The target is a YolD-like family protein from Bacillaceae, and the binder is an antibody Fv, a heavy-chain variable domain paired with a light-chain one. The structures are computed models, and whether an edit helps, hurts or does nothing to binding is likewise a computed judgment, not a laboratory measurement. Residues are numbered sequentially along each chain.

Target sequence: MQQDRGSIKWTSLMLPEHVDLLRNLWQEDKKTSKPILDPQEIEIINDQLIYAYKQQHSVALTVYKDHAVNDYIGTIIKLDKNTNHVSLQLNKYEEVTVNFKNIISISPK

Starting design: VH: QVKLVQSGAEVKKPGASVKVSCKASGYIGKDLKIAWVRQAPGQGLEWIGEISAEKGEANYAQKFQGRATMTADTSTSTVYMELSSLRSEDTAVYYCARLTRYNDIADVWGQGTTVTVSS VL: DIQMTQSPSSLSASVGDRVTITCQASQDIGTYLNWYQQKPGKAPKLLIYYAQILKSGVPSRFSGSGSGTDYTFTISSLQPEDIATYYCQQRYSLPRTFGGGTKVEIK

In its model, the starting design sits on a target helix running from about P39 to Y51, along with the loop before it (I36 to D38) and a strand near the end of the chain (I106 to P108). The helix offers acids (E41, E43, D47), a greasy spot at I44 and an aromatic ring at Y51.

The heavy chain covers the start of the helix. Its R98 forms salt bridges with target D38 and E41, Y102 packs on L37, I104 and S105, and N103 hydrogen-bonds to the backbone of I106. The light chain covers the far end: Y49 meets I44 and Q48, Q52 and I53 reach Y51, and Y50 touches Q48, S107 and P108.

## Light-chain position 52

Light-chain Q52 hydrogen-bonds to target Y51 and packs against it. What does Q52L do?

This edit is predicted to leave binding about unchanged, so it is not carried forward. L52 gives up the hydrogen bond but still packs on Y51. A likely reading is that a greasy side chain suits the aromatic ring well enough to make up for the lost polar contact.

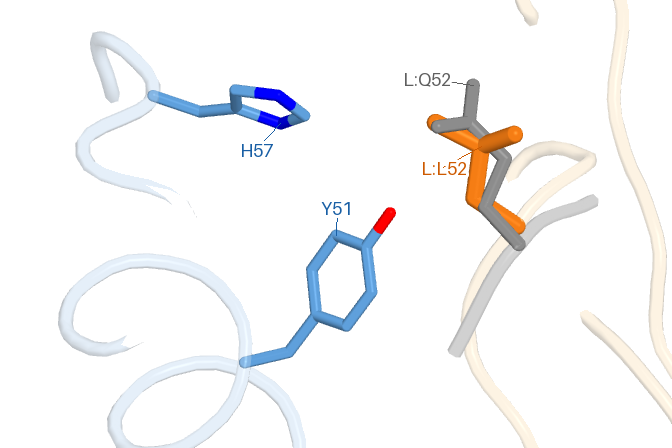
Close-up of light-chain Q52L with target residues Y51 and H57 in blue, the old side chain in gray and the new one in orange. These views use one predicted model apiece and draw its polar contacts as dashes; only those that persist from model to model count as bonds in the text.

## Light-chain position 49

Light-chain Y49 lies over the middle of the helix. What follows from Y49V, which swaps a large aromatic residue for a small greasy one?

Y49V is predicted to impair binding severely, and the best design so far stays as it was. The original tyrosine hydrogen-bonds to the backbone of target I44 and packs on I44 and Q48. The variant has no reliable modelled pose, so its new contacts can't be read. Valine has neither a hydroxyl nor a ring, which probably leaves it unable to do either job.

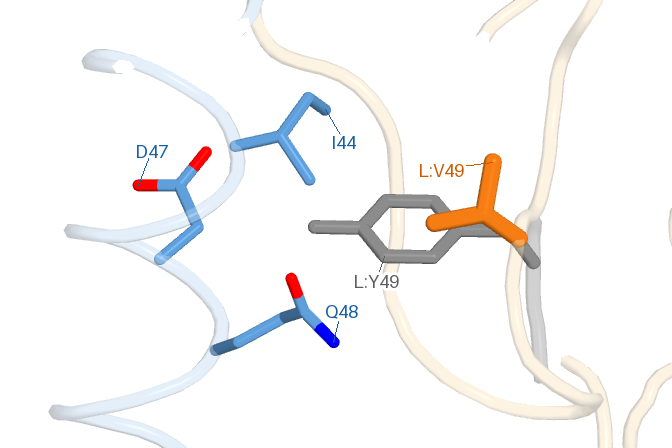
Close-up of light-chain Y49V with target residues I44, D47 and Q48.

## Heavy-chain position 98

Heavy-chain R98 faces two target acids, D38 and E41. Can a tyrosine take its place, as in R98Y?

The edit is predicted to impair binding, and it is dropped. Y98 keeps a hydrogen bond to D38, but both salt bridges are gone, presumably because a neutral side chain can't answer two negative charges. The binder also shifts: heavy-chain Y102 picks up contacts with E41, while heavy-chain Q1 and V2 let go of Q40 and D38.

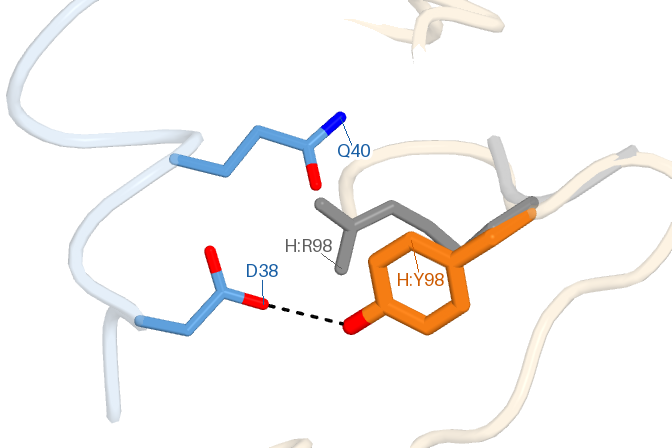
Close-up of heavy-chain R98Y, with the old binder laid onto the new pose and target residues D38 and Q40 drawn.

## Light-chain position 32

Light-chain Y32 only grazes target S107 and P108. Does Y32R, with its longer, charged side chain, change the picture?

Binding is predicted to stay about the same, and the best design so far keeps its tyrosine. R32 does gain a hydrogen bond to the backbone of P108. That the gain counts for so little is not something the contacts explain.

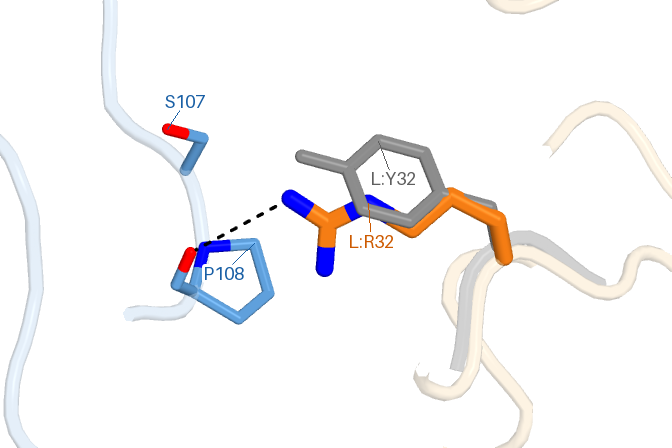
Close-up of light-chain Y32R with target residues S107 and P108.

## Heavy-chain 102 with light-chain 31

This variant joins two edits, heavy-chain Y102G + light-chain T31I. One strips a large side chain from the interface, and the other puts a greasy one beside target P108. What is the net effect?

Together they are predicted to improve binding, and both are carried forward into a new best design so far. G102 loses the packing on L37, I104 and S105, while I31 now packs on P108, where T31 made only slight contact. Elsewhere, heavy-chain V108 gains packing on Q40, and light-chain S56 loses its side-chain contacts with E43. Isoleucine against proline is a sensible greasy pairing, but the pair was modelled together, so neither edit can claim the credit.

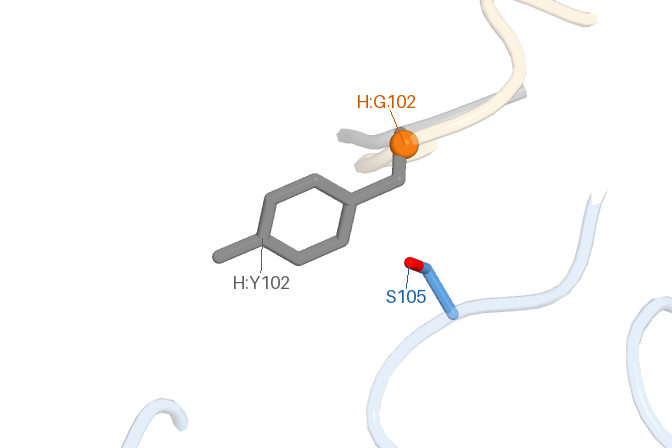
Close-up of heavy-chain Y102G, with the old binder laid onto the new pose and target residue S105 drawn.

## Light-chain 31 with light-chain 54

What if the new isoleucine is cut back to nothing while a charge is added nearby, in light-chain I31G + L54R?

This variant is predicted to impair binding, so I31 and L54 remain. G31 has no side chain to hold P108, and that contact vanishes. R54 brushes target D47 just as lightly as L54 did. Heavy-chain I28 and V108 also lose their packing on I36 and Q40. The loss at P108 is a plausible part of the cause, though the two edits can't be separated.

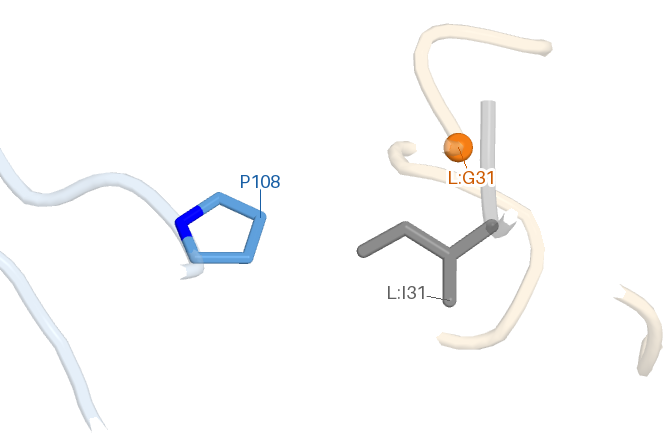
Close-up of light-chain I31G with target residue P108.

## Heavy-chain position 28

Heavy-chain I28 packs on target I36. How does the interface take I28R?

It is predicted to impair binding by a wide margin, and isoleucine stays. R28 loses I36 and only skims S33, K34 and P35. New contacts from heavy-chain Y27 to D38 and E41 evidently don't compensate. The likely reason is that a charged side chain is a poor substitute for greasy packing, all the more so near the like-charged K34.

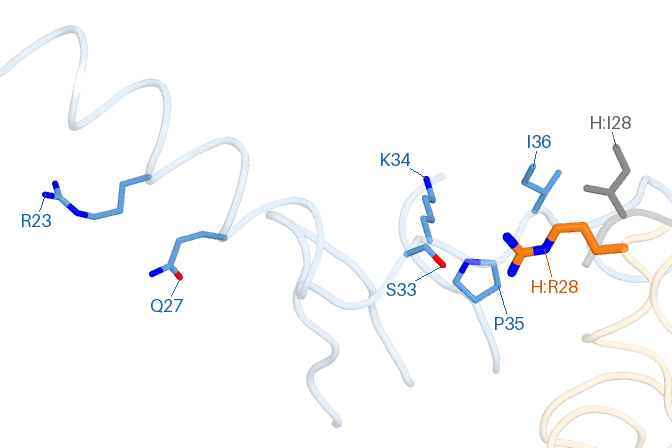
Close-up of heavy-chain I28R with target residues R23, Q27, S33, K34, P35 and I36.

## Heavy-chain 103 with light-chain 31

Heavy-chain N103 hydrogen-bonds to the backbone of target I106, and light-chain I31 packs on P108. What becomes of them in heavy-chain N103R + light-chain I31Y?

A large loss is the verdict: the pair is predicted to impair binding strongly, and neither edit is kept. The model settles on no trustworthy pose, so there are no new contacts to compare. Both replacements are bulkier than the originals, which may be hard to fit here, but nothing shows which one matters more.

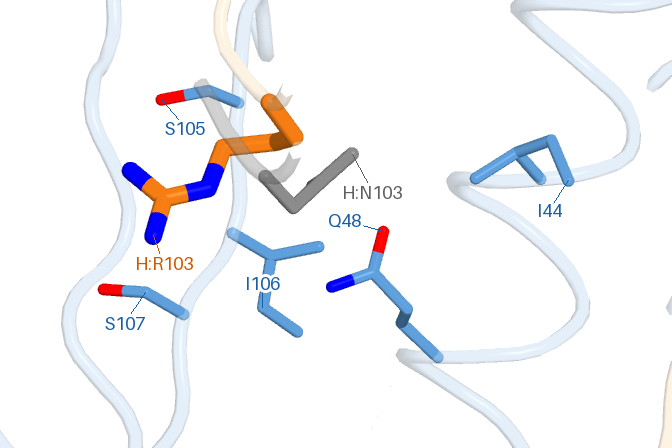
Close-up of heavy-chain N103R with target residues I44, Q48, S105, I106 and S107.

## Heavy-chain positions 98 and 102

Heavy-chain R98T + G102L removes the arginine that faces D38 and E41 and returns a greasy side chain to position 102. Where does that leave the design?

Far behind: the variant is predicted to impair binding greatly, and the best design so far is unchanged. Again no dependable pose emerges. Threonine carries no charge, so it can't form the salt bridges of R98, which fits the earlier result with tyrosine. The part played by L102 remains unknown.

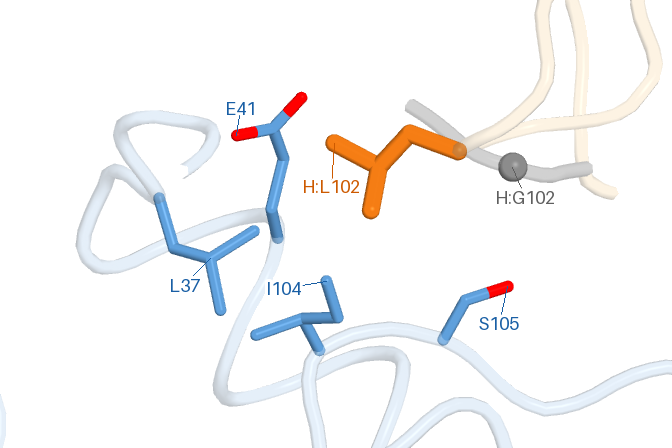
Close-up of heavy-chain G102L with target residues L37, E41, I104 and S105.

## Heavy-chain 31 with light-chain 52

Light-chain position 52 returns, this time as valine, in heavy-chain D31M + light-chain Q52V. Does the smaller side chain serve as leucine did?

The pair is predicted to impair binding, and it is set aside. V52 loses the hydrogen bond to Y51 but keeps some packing on it. Q52L lost the same bond at no predicted cost, so that loss alone is a weak explanation. Heavy-chain position 31 touches no target residue before or after, and the contacts leave the result largely unexplained.

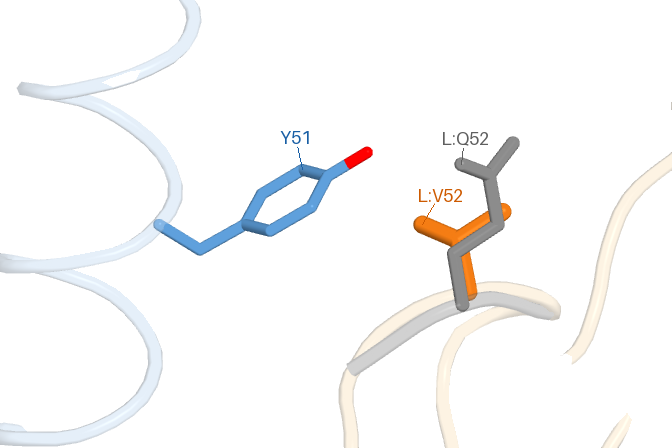
Close-up of light-chain Q52V with target residue Y51.

## Heavy-chain 31 with light-chain 54

Heavy-chain D31Y + light-chain L54I offers an aromatic ring at one edge and a subtle change of shape at the other. Is the new reach useful?

Here the variant is predicted to impair binding heavily, and it goes no further. Y31 does pack on target P35, and heavy-chain Y27 gains contacts with E41. Against that, heavy-chain V108 loses Q40 and light-chain Y50 loses Q48, while I54 still only grazes D47. These modest exchanges don't account for so large a drop.

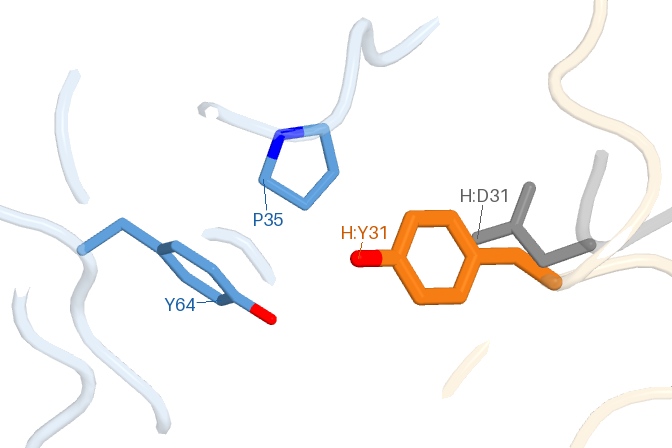
Close-up of heavy-chain D31Y with target residues P35 and Y64.

## Heavy-chain positions 28 and 100

Next comes heavy-chain I28P + T100N, which touches the I36 contact once more and also the packing of T100 on E41. How does it fare?

It is predicted to impair binding, and both original residues stay. P28 reaches no target residue, so the I36 packing is lost, as it was with arginine. N100 moves from E41 to I44, where a polar side chain is probably a poor match for a greasy one. Heavy-chain R101 also loses its backbone hydrogen bond to E41. The share of each edit is unresolved.

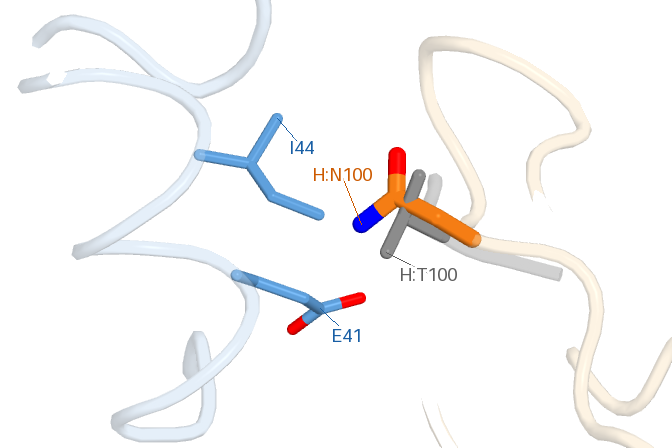
Close-up of heavy-chain T100N with target residues E41 and I44.

## Heavy-chain position 26

Heavy-chain G26 sits at the rim, just touching target R23. What does G26K bring?

The lysine is predicted to impair binding, so glycine stays. K26 makes no steady contact with the target. It may be kept away by R23, which is also positively charged, but so slight a lost contact explains little of the result.

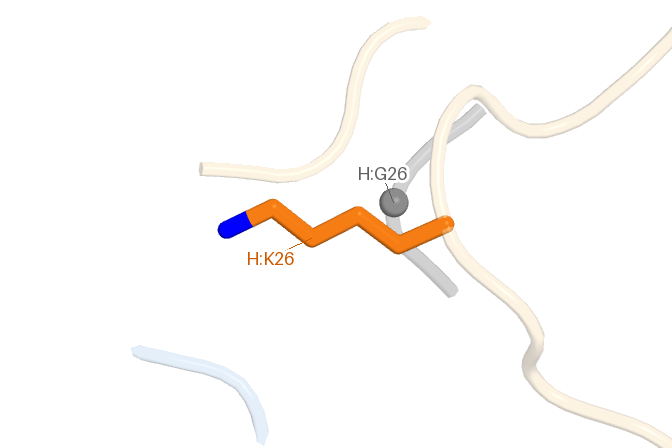
Close-up of heavy-chain G26K, with no target residue close enough to be drawn.

## Heavy-chain position 107

Heavy-chain D107 lies near target Q40, E41 and I44 without holding any of them firmly. What does D107N, which keeps the shape but removes the charge, do?

This single edit is predicted to improve binding, and it becomes part of the best design so far. N107 hydrogen-bonds to the backbone of Q40, and light-chain Y49 gains a hydrogen bond to D47. A fair inference is that a neutral amide sits more easily beside the acidic E41 than another acid does.

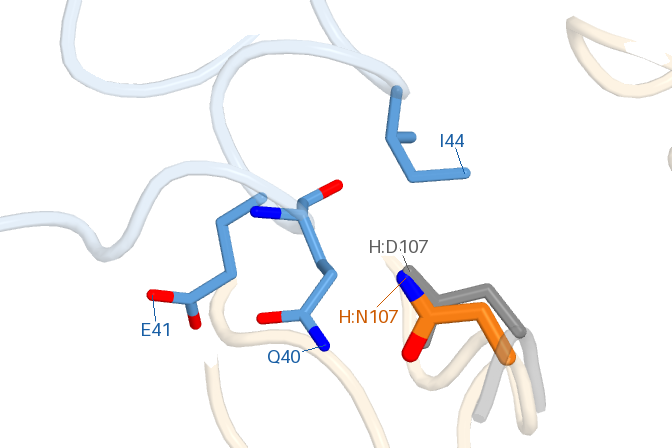
Close-up of heavy-chain D107N with target residues Q40, E41 and I44.

## Heavy-chain 100 with light-chain 53

Two small greasy residues arrive in heavy-chain T100V + light-chain I53V. Do they tighten the fit?

They are predicted to impair binding, and neither is adopted. On paper the contacts look richer: V100 packs on both E41 and I44, and V53 on both D47 and Y51. Yet heavy-chain R101 loses its backbone hydrogen bond to E41, as it did with N100. That loss may contribute, but the evidence is thin.

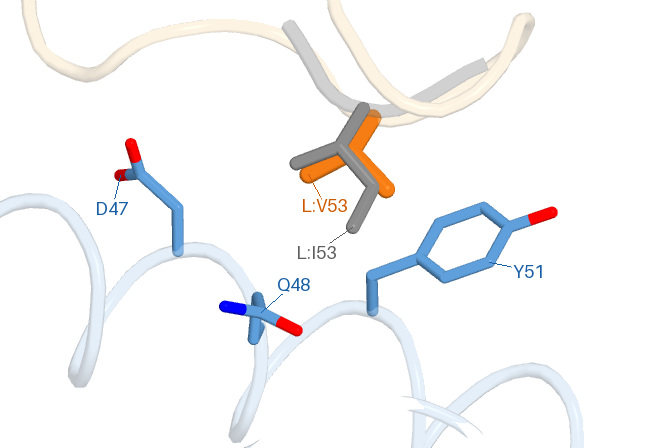
Close-up of light-chain I53V with target residues D47, Q48 and Y51.

## Heavy-chain 57 with light-chain 91

Heavy-chain E57I + light-chain R91N alters two residues that make no steady contact with the target. Can such edits matter?

Apparently so, since the pair is predicted to impair binding, and the best design so far stands. Neither new residue touches the target. Light-chain I53 gains packing on Q48, while heavy-chain N103 loses a hydrogen bond to the same residue. The contacts offer no firm reason beyond that exchange.

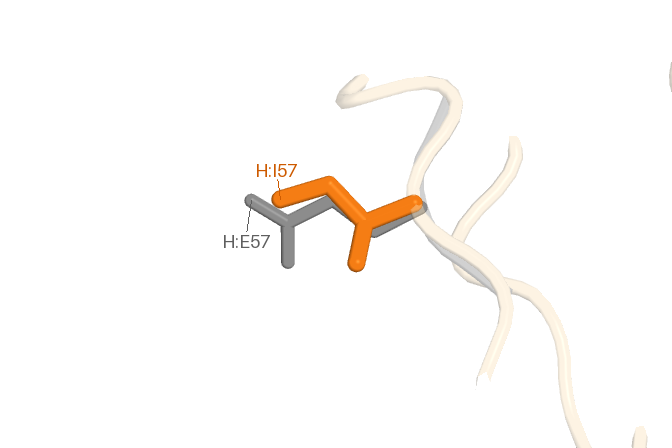
Close-up of heavy-chain E57I, with no target residue close enough to be drawn.

## The design that remains

The overall best is the starting design with heavy-chain Y102G and D107N and light-chain T31I. It is predicted to bind far better than the start, though its modelled interface is only moderately certain.

Final design: VH: QVKLVQSGAEVKKPGASVKVSCKASGYIGKDLKIAWVRQAPGQGLEWIGEISAEKGEANYAQKFQGRATMTADTSTSTVYMELSSLRSEDTAVYYCARLTRGNDIANVWGQGTTVTVSS VL: DIQMTQSPSSLSASVGDRVTITCQASQDIGIYLNWYQQKPGKAPKLLIYYAQILKSGVPSRFSGSGSGTDYTFTISSLQPEDIATYYCQQRYSLPRTFGGGTKVEIK

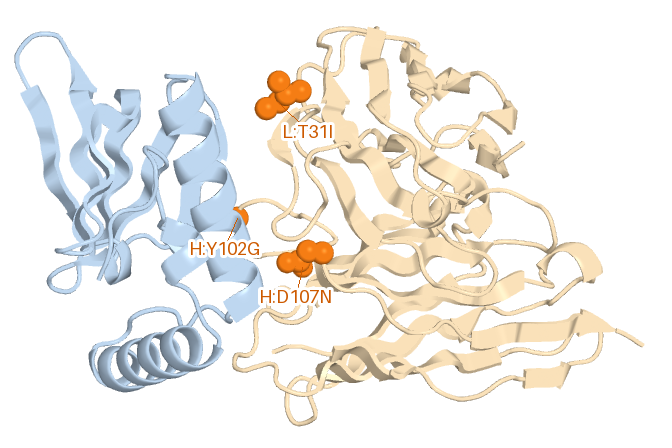
The whole final complex, with the target in pale blue, the binder in pale orange and the side chains that differ from the start as orange spheres.

## What this target wants from a binder

The predictions favor a positive charge at heavy-chain 98, facing D38 and E41; tyrosine falls short there, and threonine does too in a paired variant. At heavy-chain 107 they favor a neutral amide over an acid. Light-chain 49 calls for tyrosine, which both packs on the helix and hydrogen-bonds to it.

Greasy side chains suit the edges. Isoleucine at heavy-chain 28 covers I36, and isoleucine at light-chain 31 covers P108, though every test of position 31 came with a second edit. Light-chain 52 tolerates leucine in place of glutamine, while valine is doubtful.

What to avoid, on these predictions, is arginine at heavy-chain 28, near K34, and lysine at heavy-chain 26, near R23. Changes at heavy-chain 100 and 103 also look risky, though only paired variants speak to them. Finally, a new contact is no guarantee of a gain: several variants add one and are still predicted to bind less well.